Client: The target is a bacterial Sce7726 family protein: MKMAEETVGDSEIRDALSRFISNKYKDKTSTFLIEELGLCRGQVRVDFVVVERLLHGFEIKSDKDDLRRLTRQVDFYSRVLDKATIVVGTRHLIKMQNSVPDWWGILCYEHKANGLHFNTIRLERKNPQRDPRSLVELLWLDEAIALLEGKNAAMGVRSKPRRYVWDKVCRYFEVEEIAKNVREVLKERVMTRALQQPS

My starting antibody Fv, numbered sequentially along each chain, is: VH: EVQLVESGGGLVQPGGSLRLSCEASEITISKFDMNWVRQAPGKGLEWVSIIDRFGDTSYADSVKGRFTISRDNSKNTMYLQMNSLRAEDTAVYYCARFVHGVGFDFWGQGTLVTVSS VL: QSVLTQPPSVSAAPGQKVTISCSGSSSNIGLNSVSWYQQLPGTAPKLLIYDKDKRISGIPDRFSGSKSGTSATLGITGLQTGDEADYYCGTWDNSTSSWVFGGGTKLTVL

In silico complex, binder last:
């Protein structure tokens, strides 16, 4: 007999996770939460990303989700994120401990009498390797050109396709330089959006 | 345009109580981190309290245990219950919206609280 | 009082430049975004500058901000009599888990 209690709605899990993340970071005004961040030219979307000194992504796999996309999501998220956490229900918990890299964190939600609670099964660690090309693809064209201008390397790039600009940024910058700029740009986008939507 | 309107200020004796209200229009206060900031006459700004979009609260040490921030989402109104008032609580009290990374981008015009015997 | 230190007053003639400093610590300005507020006489504060150097829409570019280490600076060029106001810096303080403002700086235009 399938119970309604086992079918926790996607919006309920997302709201509870958003509160959990916000409480963890609420003391810092330089910490930003982004929902549905597209990676790798929109091929995947991360449920939540916290931007602070690091990019920390959270992906929800509820009890009703299948895991067919998990391998692809893990691959693409691992190219970009500094830290990653899979958020699972109890149905998937045992499988998940062997389905994500060991530097990924695991957070398990469970429904208790007073609402959804999250248990830390495994803490995340810093990503051992990121892909500079996947990072630079998060920048808009003008943002990527601005990086090249700072190195006096932007001559003629406005007449080139975006792919040429991305490749050039990867040649002129180390991965951590690119990652730092991506984090700053993402923060600026969040602040700008908030100021444009006062209500 | 967004408006935040404070009310409930007045003259009160030390040890007394007062309840301030902040009624909002063109902004849904339950979606934002809403705050009280006060300013004693001739003095600077002092942050007092926050109620975040999840209803969680925090207070400056100077008011902790005496003041309680709350809101009524159906009335789009935030409150500050002030108990055990002291002379140093005399100030104009502002309601303000806080935005992460930005600060306080909307302010009301304030309501004056005077604590005097 | 305030953990952020500002000069109590600054003054300059119309057309001149002033700077207003805001000194904090590694637990506040060193870690967190800084914002600047203008309070014209008899009015509520108004946000001018956020995230150290970004202007709110409608604020002229003669207002500027910067941050270095544990200090922040508000600059005003082309000073006008309408700039006469109190100016406050503000930031989050991690050590007290609270928002803090500087003590304020009264700008006089002579």

Consultant: Every structure and outcome here is a computed prediction, with no experiment to confirm it.

Client: The first trial is VH D52N/F106L with VL L31P/Y50R. How does it fare?

Consultant: It is predicted to be strongly deleterious, so the start remains the running best. No reliable complex emerges. Originally, VL framework residue Tyr50 lies against target Met191 and Leu195, and VH Phe106 in CDR-H3 against target Pro198; the other two positions contribute little contact. Arginine may suit that nonpolar patch poorly, but no swap is isolated.

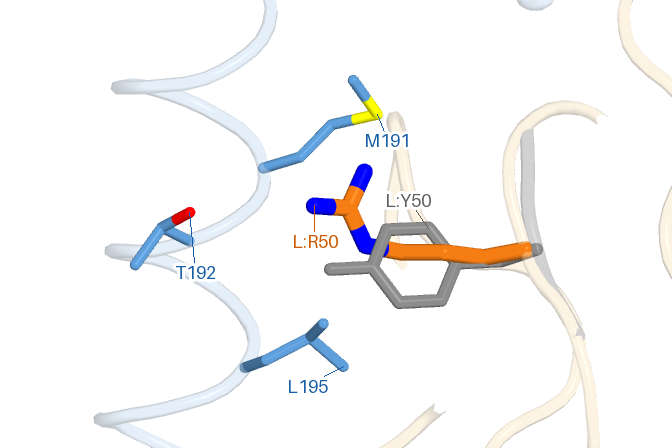
VL Y50R near target Met191, Thr192 and Leu195, with the old side chain gray, the new one orange and target residues blue. Throughout, dashed lines are the polar contacts of just the one model drawn; some don't hold up in repeat predictions, and the text doesn't count them.

Client: What about VH F98S/H100K, in CDR-H3?

Consultant: The pair is expected to enhance affinity and becomes the running best. VH Ser98 gives up the phenylalanine's contact with target Thr29, but VH Lys100 settles against that threonine, which the histidine only skimmed. VL Asn32 also gains a hydrogen bond to it. A better fit around this target loop may be the reason.

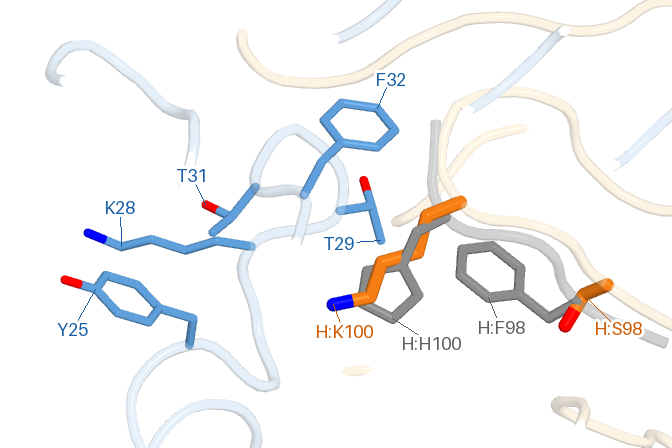
VH F98S/H100K with target Tyr25, Lys28, Thr29, Thr31 and Phe32.

Client: And VL L31D, in CDR-L1?

Consultant: This is a better predicted binder, and it carries forward. The contacts don't explain why: both side chains merely graze target Ser30, while VL Lys54 loses a salt bridge to target Glu188 and VL Asn94 a hydrogen bond to the backbone of target Asp27.

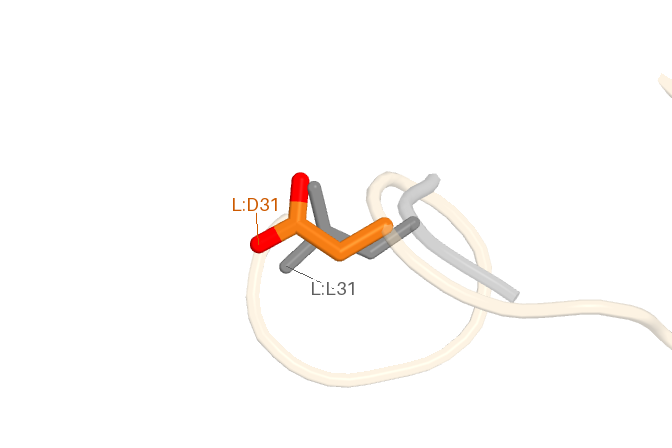
VL L31D, with no target residue near enough to draw.

Client: What happens with VH G101Y/V102D?

Consultant: It is predicted to bind far worse, with no dependable pose, and is dropped. In the running best, these CDR-H3 residues link two target regions: VH Gly101 makes a backbone-to-backbone hydrogen bond with target Thr29, and VH Val102 rests on target Met191 and Leu195. A bulky ring could obstruct that close approach, and a carboxylate is costly to bury against nonpolar side chains.

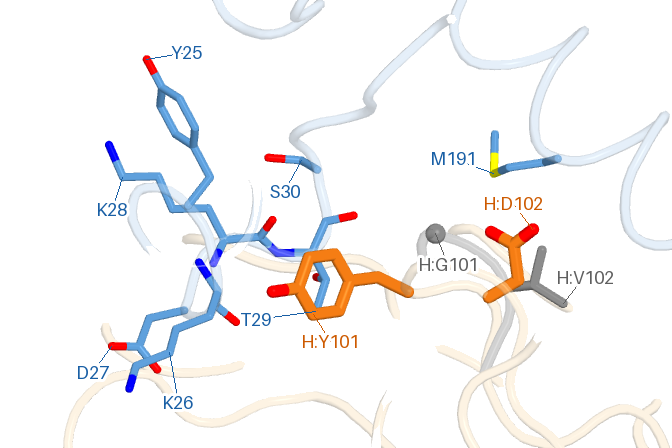
VH G101Y/V102D beside the target's Tyr25 to Ser30 stretch and Met191.

Client: Suppose histidine returns, with VH K100H?

Consultant: That is predicted to be neutral, and lysine stays. In the running best, VH Lys100 hydrogen-bonds to the backbone of target Tyr25, Lys28 and Thr31. Histidine retains the Thr31 bond and still lies against target Thr29 and Phe32, though VL Asn32 loses its bond to target Thr29. Either hydrogen-bond donor seems adequate, so the earlier gain need not have come from lysine.

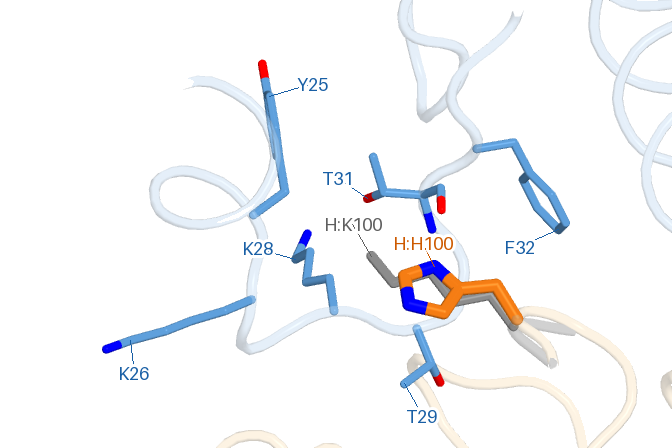
VH K100H among target Tyr25, Lys26, Lys28, Thr29, Thr31 and Phe32.

Client: How about VH I27S/F32Y/R53T/F54W, across CDR-H1 and CDR-H2?

Consultant: The set is expected to reduce affinity sharply and is discarded. It alters two contact areas at once. VH Phe32 meets target Pro198 and Ser199, with VH Ile27 nearby. On a target helix, VH Arg53 hydrogen-bonds to Ser18, and VH Phe54 covers target Ser18, Arg19 and Ser22. The variant has no trustworthy pose to show which change matters.

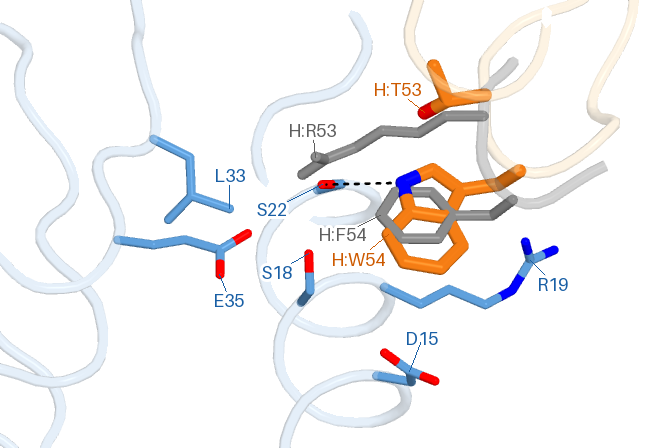
VH R53T/F54W with target Asp15, Ser18, Arg19, Ser22, Leu33 and Glu35.

Client: And VH D105T/F106R with VL Y50S/N94R?

Consultant: This is a poorer predicted binder, so the running best stands. VH Thr105 hardly reaches target Leu195, which the aspartate lay against, and VH Arg106 loses the ring's contact with target Pro198. VL Ser50 is too short to cover target Met191 and Leu195 as tyrosine does. VL Arg94 in CDR-L3 gains contact with target Asp27, but that apparently cannot offset the lost nonpolar packing.

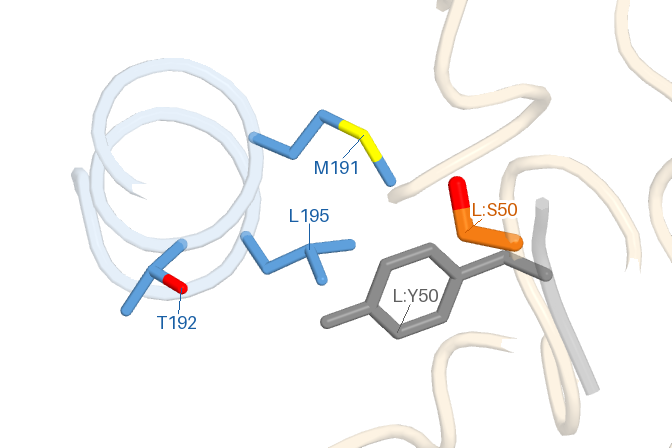
VL Y50S facing target Met191, Thr192 and Leu195.

Client: What does VL N32Q do in CDR-L1?

Consultant: It is predicted to be beneficial and joins the running best. The asparagine hydrogen-bonds to both the side chain and backbone of target Thr29. Glutamine keeps those bonds and also reaches the backbone of target Asp27, while VL Ser33 gains a backbone hydrogen bond to target Thr29. The same amide on a longer arm plausibly fits this loop better.

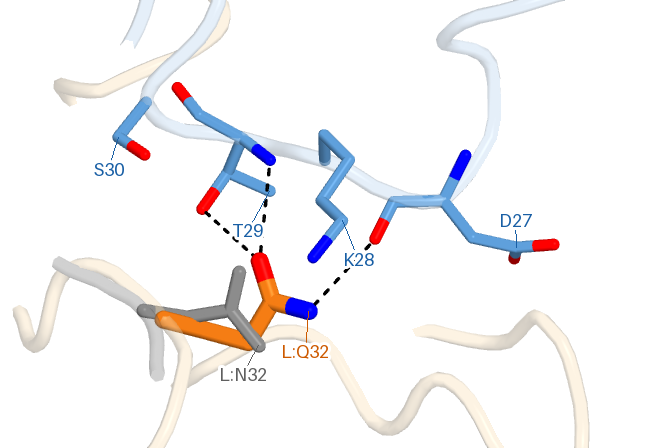
VL N32Q alongside target Asp27, Lys28, Thr29 and Ser30.

Client: What about VH D105P, in CDR-H3?

Consultant: Affinity is expected to stay about the same, and the swap is not kept. Proline lies against target Leu195 as aspartate does, suggesting the charge is dispensable. Nearby changes may cancel out: VH Ile27 gains contact with target Pro198 while VH Arg97 loses its hold on it.

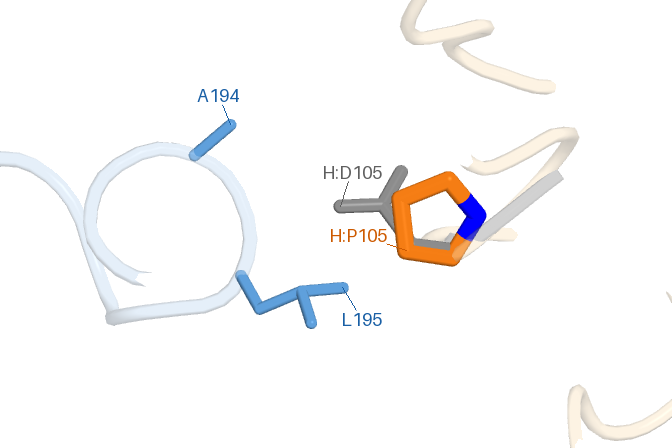
VH D105P next to target Ala194 and Leu195.

Client: And VH R97F with VL D31Q?

Consultant: That variant is a much poorer predicted binder, with no credible pose, and is set aside. In the running best, VH Arg97 at the base of CDR-H3 hydrogen-bonds to the backbone of target Ala194 and Pro198, and VL Asp31 now forms a salt bridge with target Lys28. Phenylalanine's ring cannot donate those bonds, and glutamine lacks the charge. Either loss could contribute.

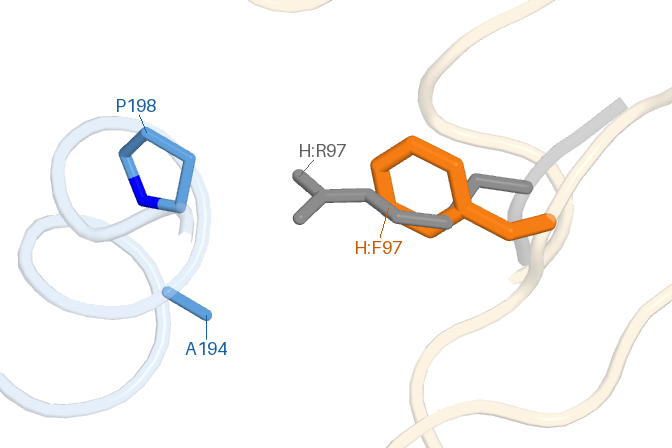
VH R97F near target Ala194 and Pro198.

Client: How does VH F54W/D105P/F106W with VL I56Q fare?

Consultant: It is predicted to bind better and becomes the running best. VH Trp54 covers target Ser18, Arg19 and Ser22 as phenylalanine did, adding hydrogen bonds to target Ser18 and the backbone of target Asp15. VH Pro105 stays against target Leu195. However, VH Trp106 leaves target Pro198, as does VH Phe32, and VL Gln56 in CDR-L2 loosens isoleucine's contact with target Leu195. The indole at VH 54, offering both a broad face and a hydrogen-bond donor, is a plausible contributor, though it is not isolated and also appeared in a set predicted to bind far worse.

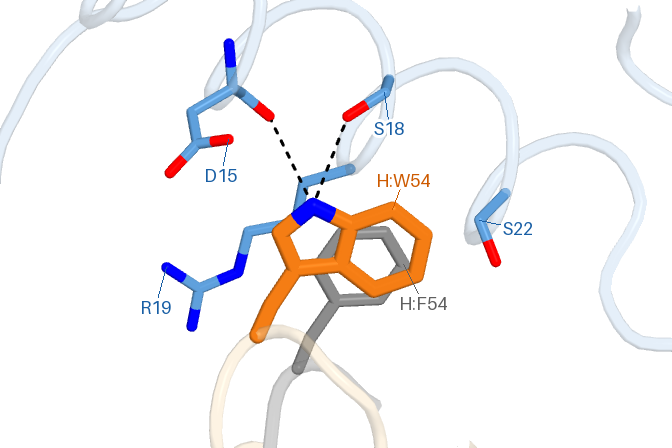
VH F54W against target Asp15, Ser18, Arg19 and Ser22.

Client: What about VH W54F/G101D?

Consultant: The pair is predicted to be severely deleterious and is rejected. The binder shifts position, and neither new residue holds a steady contact. VH Gly101's backbone bond to target Thr29 disappears, along with the contacts VH Lys100 and VL Gln32 make to that loop's backbone. Since phenylalanine sat well at VH 54 earlier, I suspect replacing the glycine matters more.

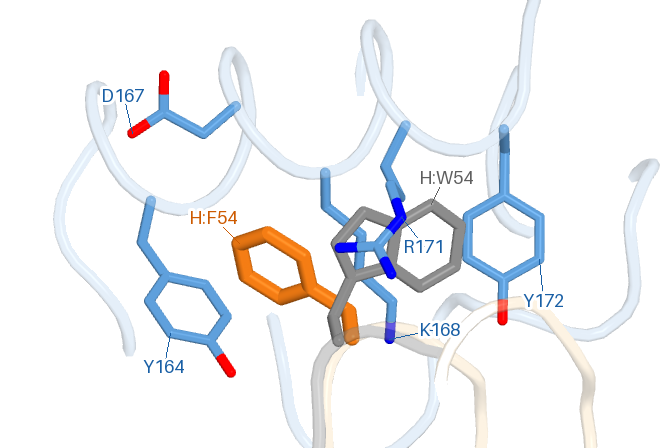
VH W54F in superimposed designs, with target Tyr164, Asp167, Lys168, Arg171 and Tyr172.

Client: And VH W54Y with VL S33P?

Consultant: This is predicted to bind about equally well, leaving the running best unchanged. VH Tyr54 covers the same helical surface and hydrogen-bonds to target Ser18, trading the backbone bond to target Asp15 for one to Ser18. VL Pro33 in CDR-L1 loses the serine's hydrogen bond to target Ser30. Another aromatic donor seems acceptable at VH 54, although the two effects could offset each other.

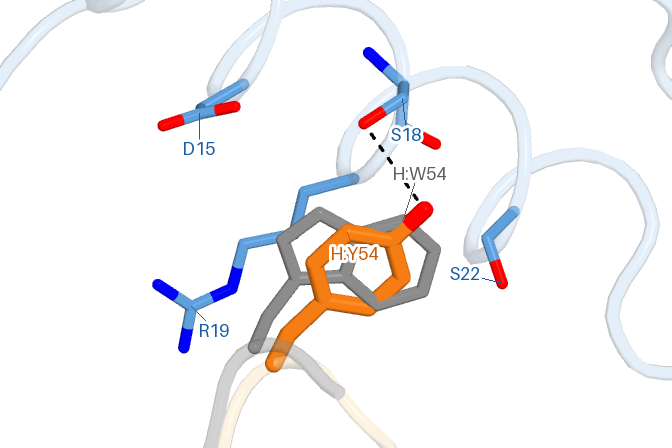
VH W54Y with target Asp15, Ser18, Arg19 and Ser22.

Client: What comes of VH I27T/K100A with VL S33G/N94Q?

Consultant: Together they are expected to reduce affinity, and none is kept. VH Thr27 exchanges packing against target Pro198 for a hydrogen bond to its backbone, and VL Gln94 moves against target Asp27. But VH Ala100 loses the backbone bond to target Lys26, VL Gly33 loses the bond to target Ser30, and VL Gln32 lets go of the target backbone. The thinner network around that loop may outweigh the gains.

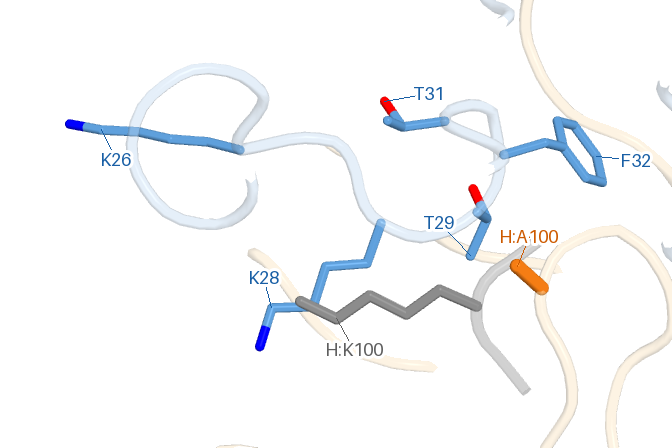
VH K100A beside target Lys26, Lys28, Thr29, Thr31 and Phe32.

Client: And VH K100A alone?

Consultant: It is predicted to bind worse, so lysine remains. Alanine still touches target Thr29 but cannot bond to the backbone of target Lys26. VL Gln32 again loses its backbone bonds, VL Ser33 releases target Ser30, and VL Asp31 ends up near the like-charged target Asp27. A donor at VH 100, whether lysine or histidine, appears to help seat this loop.

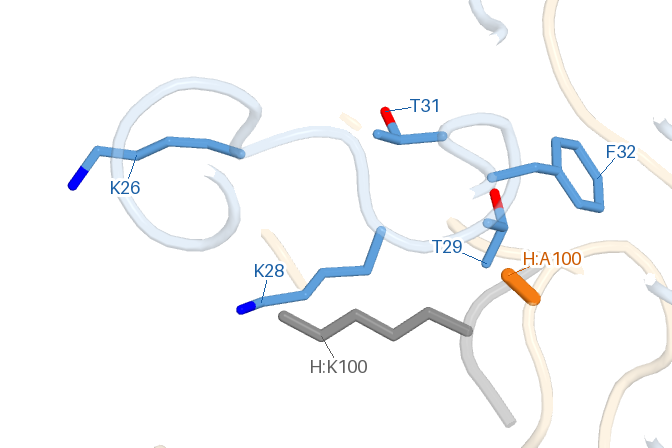
VH K100A with target Lys26, Lys28, Thr29, Thr31 and Phe32.

Client: How about VH W54A with VL Q32L/S33H/Y50W?

Consultant: This is expected to reduce affinity greatly, yields no reliable complex and is dropped. Alanine removes the ring covering target Ser18, Arg19 and Ser22, and leucine cannot reproduce glutamine's bonds to target Asp27 and Thr29. Histidine and tryptophan add bulk where the smaller residues met target Ser30 and the Met191 and Leu195 patch, respectively. The blame cannot be apportioned.

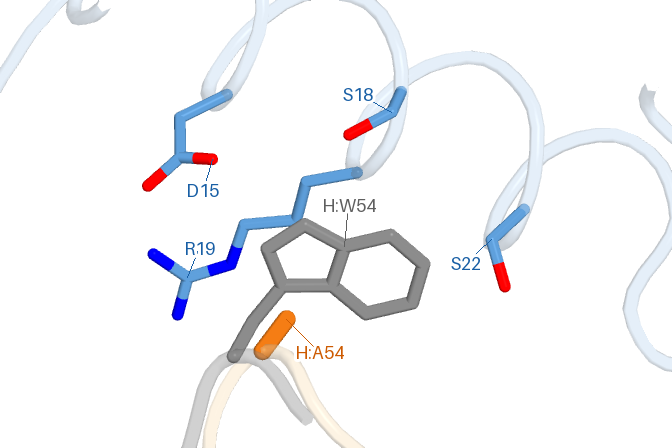
VH W54A near target Asp15, Ser18, Arg19 and Ser22.

Client: What about VH I27F/R53W with VL D51G/S97T?

Consultant: It is predicted to bind much worse, and the running best holds. VH Phe27 only brushes target Pro198, where isoleucine fitted closely. VH Trp53 loses arginine's hydrogen bond to target Ser18, and VH Trp54 loses its own. VL Gly51 in CDR-L2 gives up contact with target Met191, and VL Thr97 in CDR-L3 drops the bond to target Asp27. These scattered losses probably outweigh additions such as a salt bridge from VH Asp56 to target Lys26.

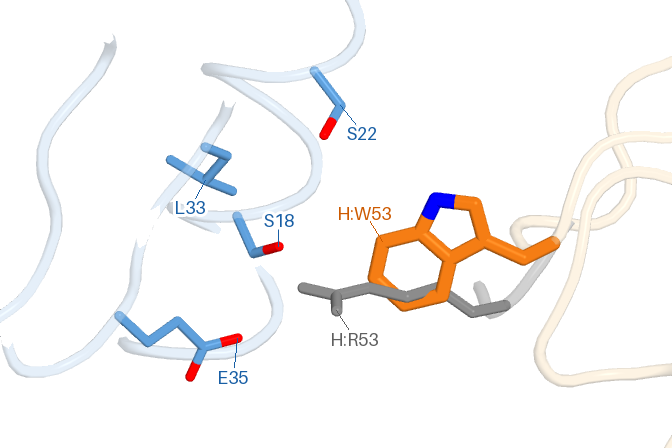
VH R53W with target Ser18, Ser22, Leu33 and Glu35.

Client: Which design is best overall?

Consultant: The one carrying VH F54W/F98S/H100K/D105P/F106W and VL L31D/N32Q/I56Q. It is predicted to bind far better than the start, with a confidently modelled interface.

Its sequence is: VH: EVQLVESGGGLVQPGGSLRLSCEASEITISKFDMNWVRQAPGKGLEWVSIIDRWGDTSYADSVKGRFTISRDNSKNTMYLQMNSLRAEDTAVYYCARSVKGVGFPWWGQGTLVTVSS VL: QSVLTQPPSVSAAPGQKVTISCSGSSSNIGDQSVSWYQQLPGTAPKLLIYDKDKRQSGIPDRFSGSKSGTSATLGITGLQTGDEADYYCGTWDNSTSSWVFGGGTKLTVL

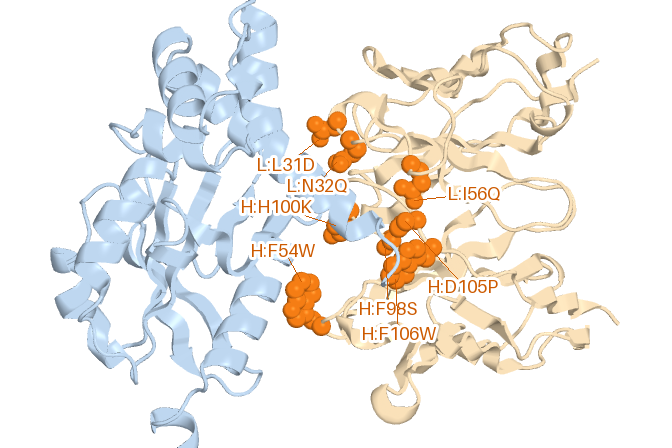
The final complex, with the target pale blue, the binder pale orange and side chains that differ from the start as orange spheres.

Client: So what does this target want from a binder?

Consultant: The predictions favor engaging three regions. The target loop from Lys26 to Ser30 suits hydrogen bonding, much of it to backbone: glutamine at VL 32, lysine or histidine at VH 100, and glycine at VH 101 for a close approach. VL Trp92 and Ser97 add bonds to target Asp27.

The target helix bearing Ser18, Arg19 and Ser22 suits an aromatic donor at VH 54, tryptophan or probably tyrosine, flanked by VH Arg53 bonding to target Ser18 and VH Asp56 pairing with target Arg19.

Target Met191 and Leu195 suit nonpolar cover from VH Val102 and VL Tyr50, with proline or aspartate at VH 105. Nearby, VH Arg97 bonds to the backbone of target Ala194, and VH Val2 and Ile27 meet target Pro198.

The clearest thing to avoid is alanine at VH 100. The predictions also disfavor replacing VH Gly101, Arg53, Arg97 or VL Tyr50, or putting charge at VH 102, though those warnings rest on combined swaps.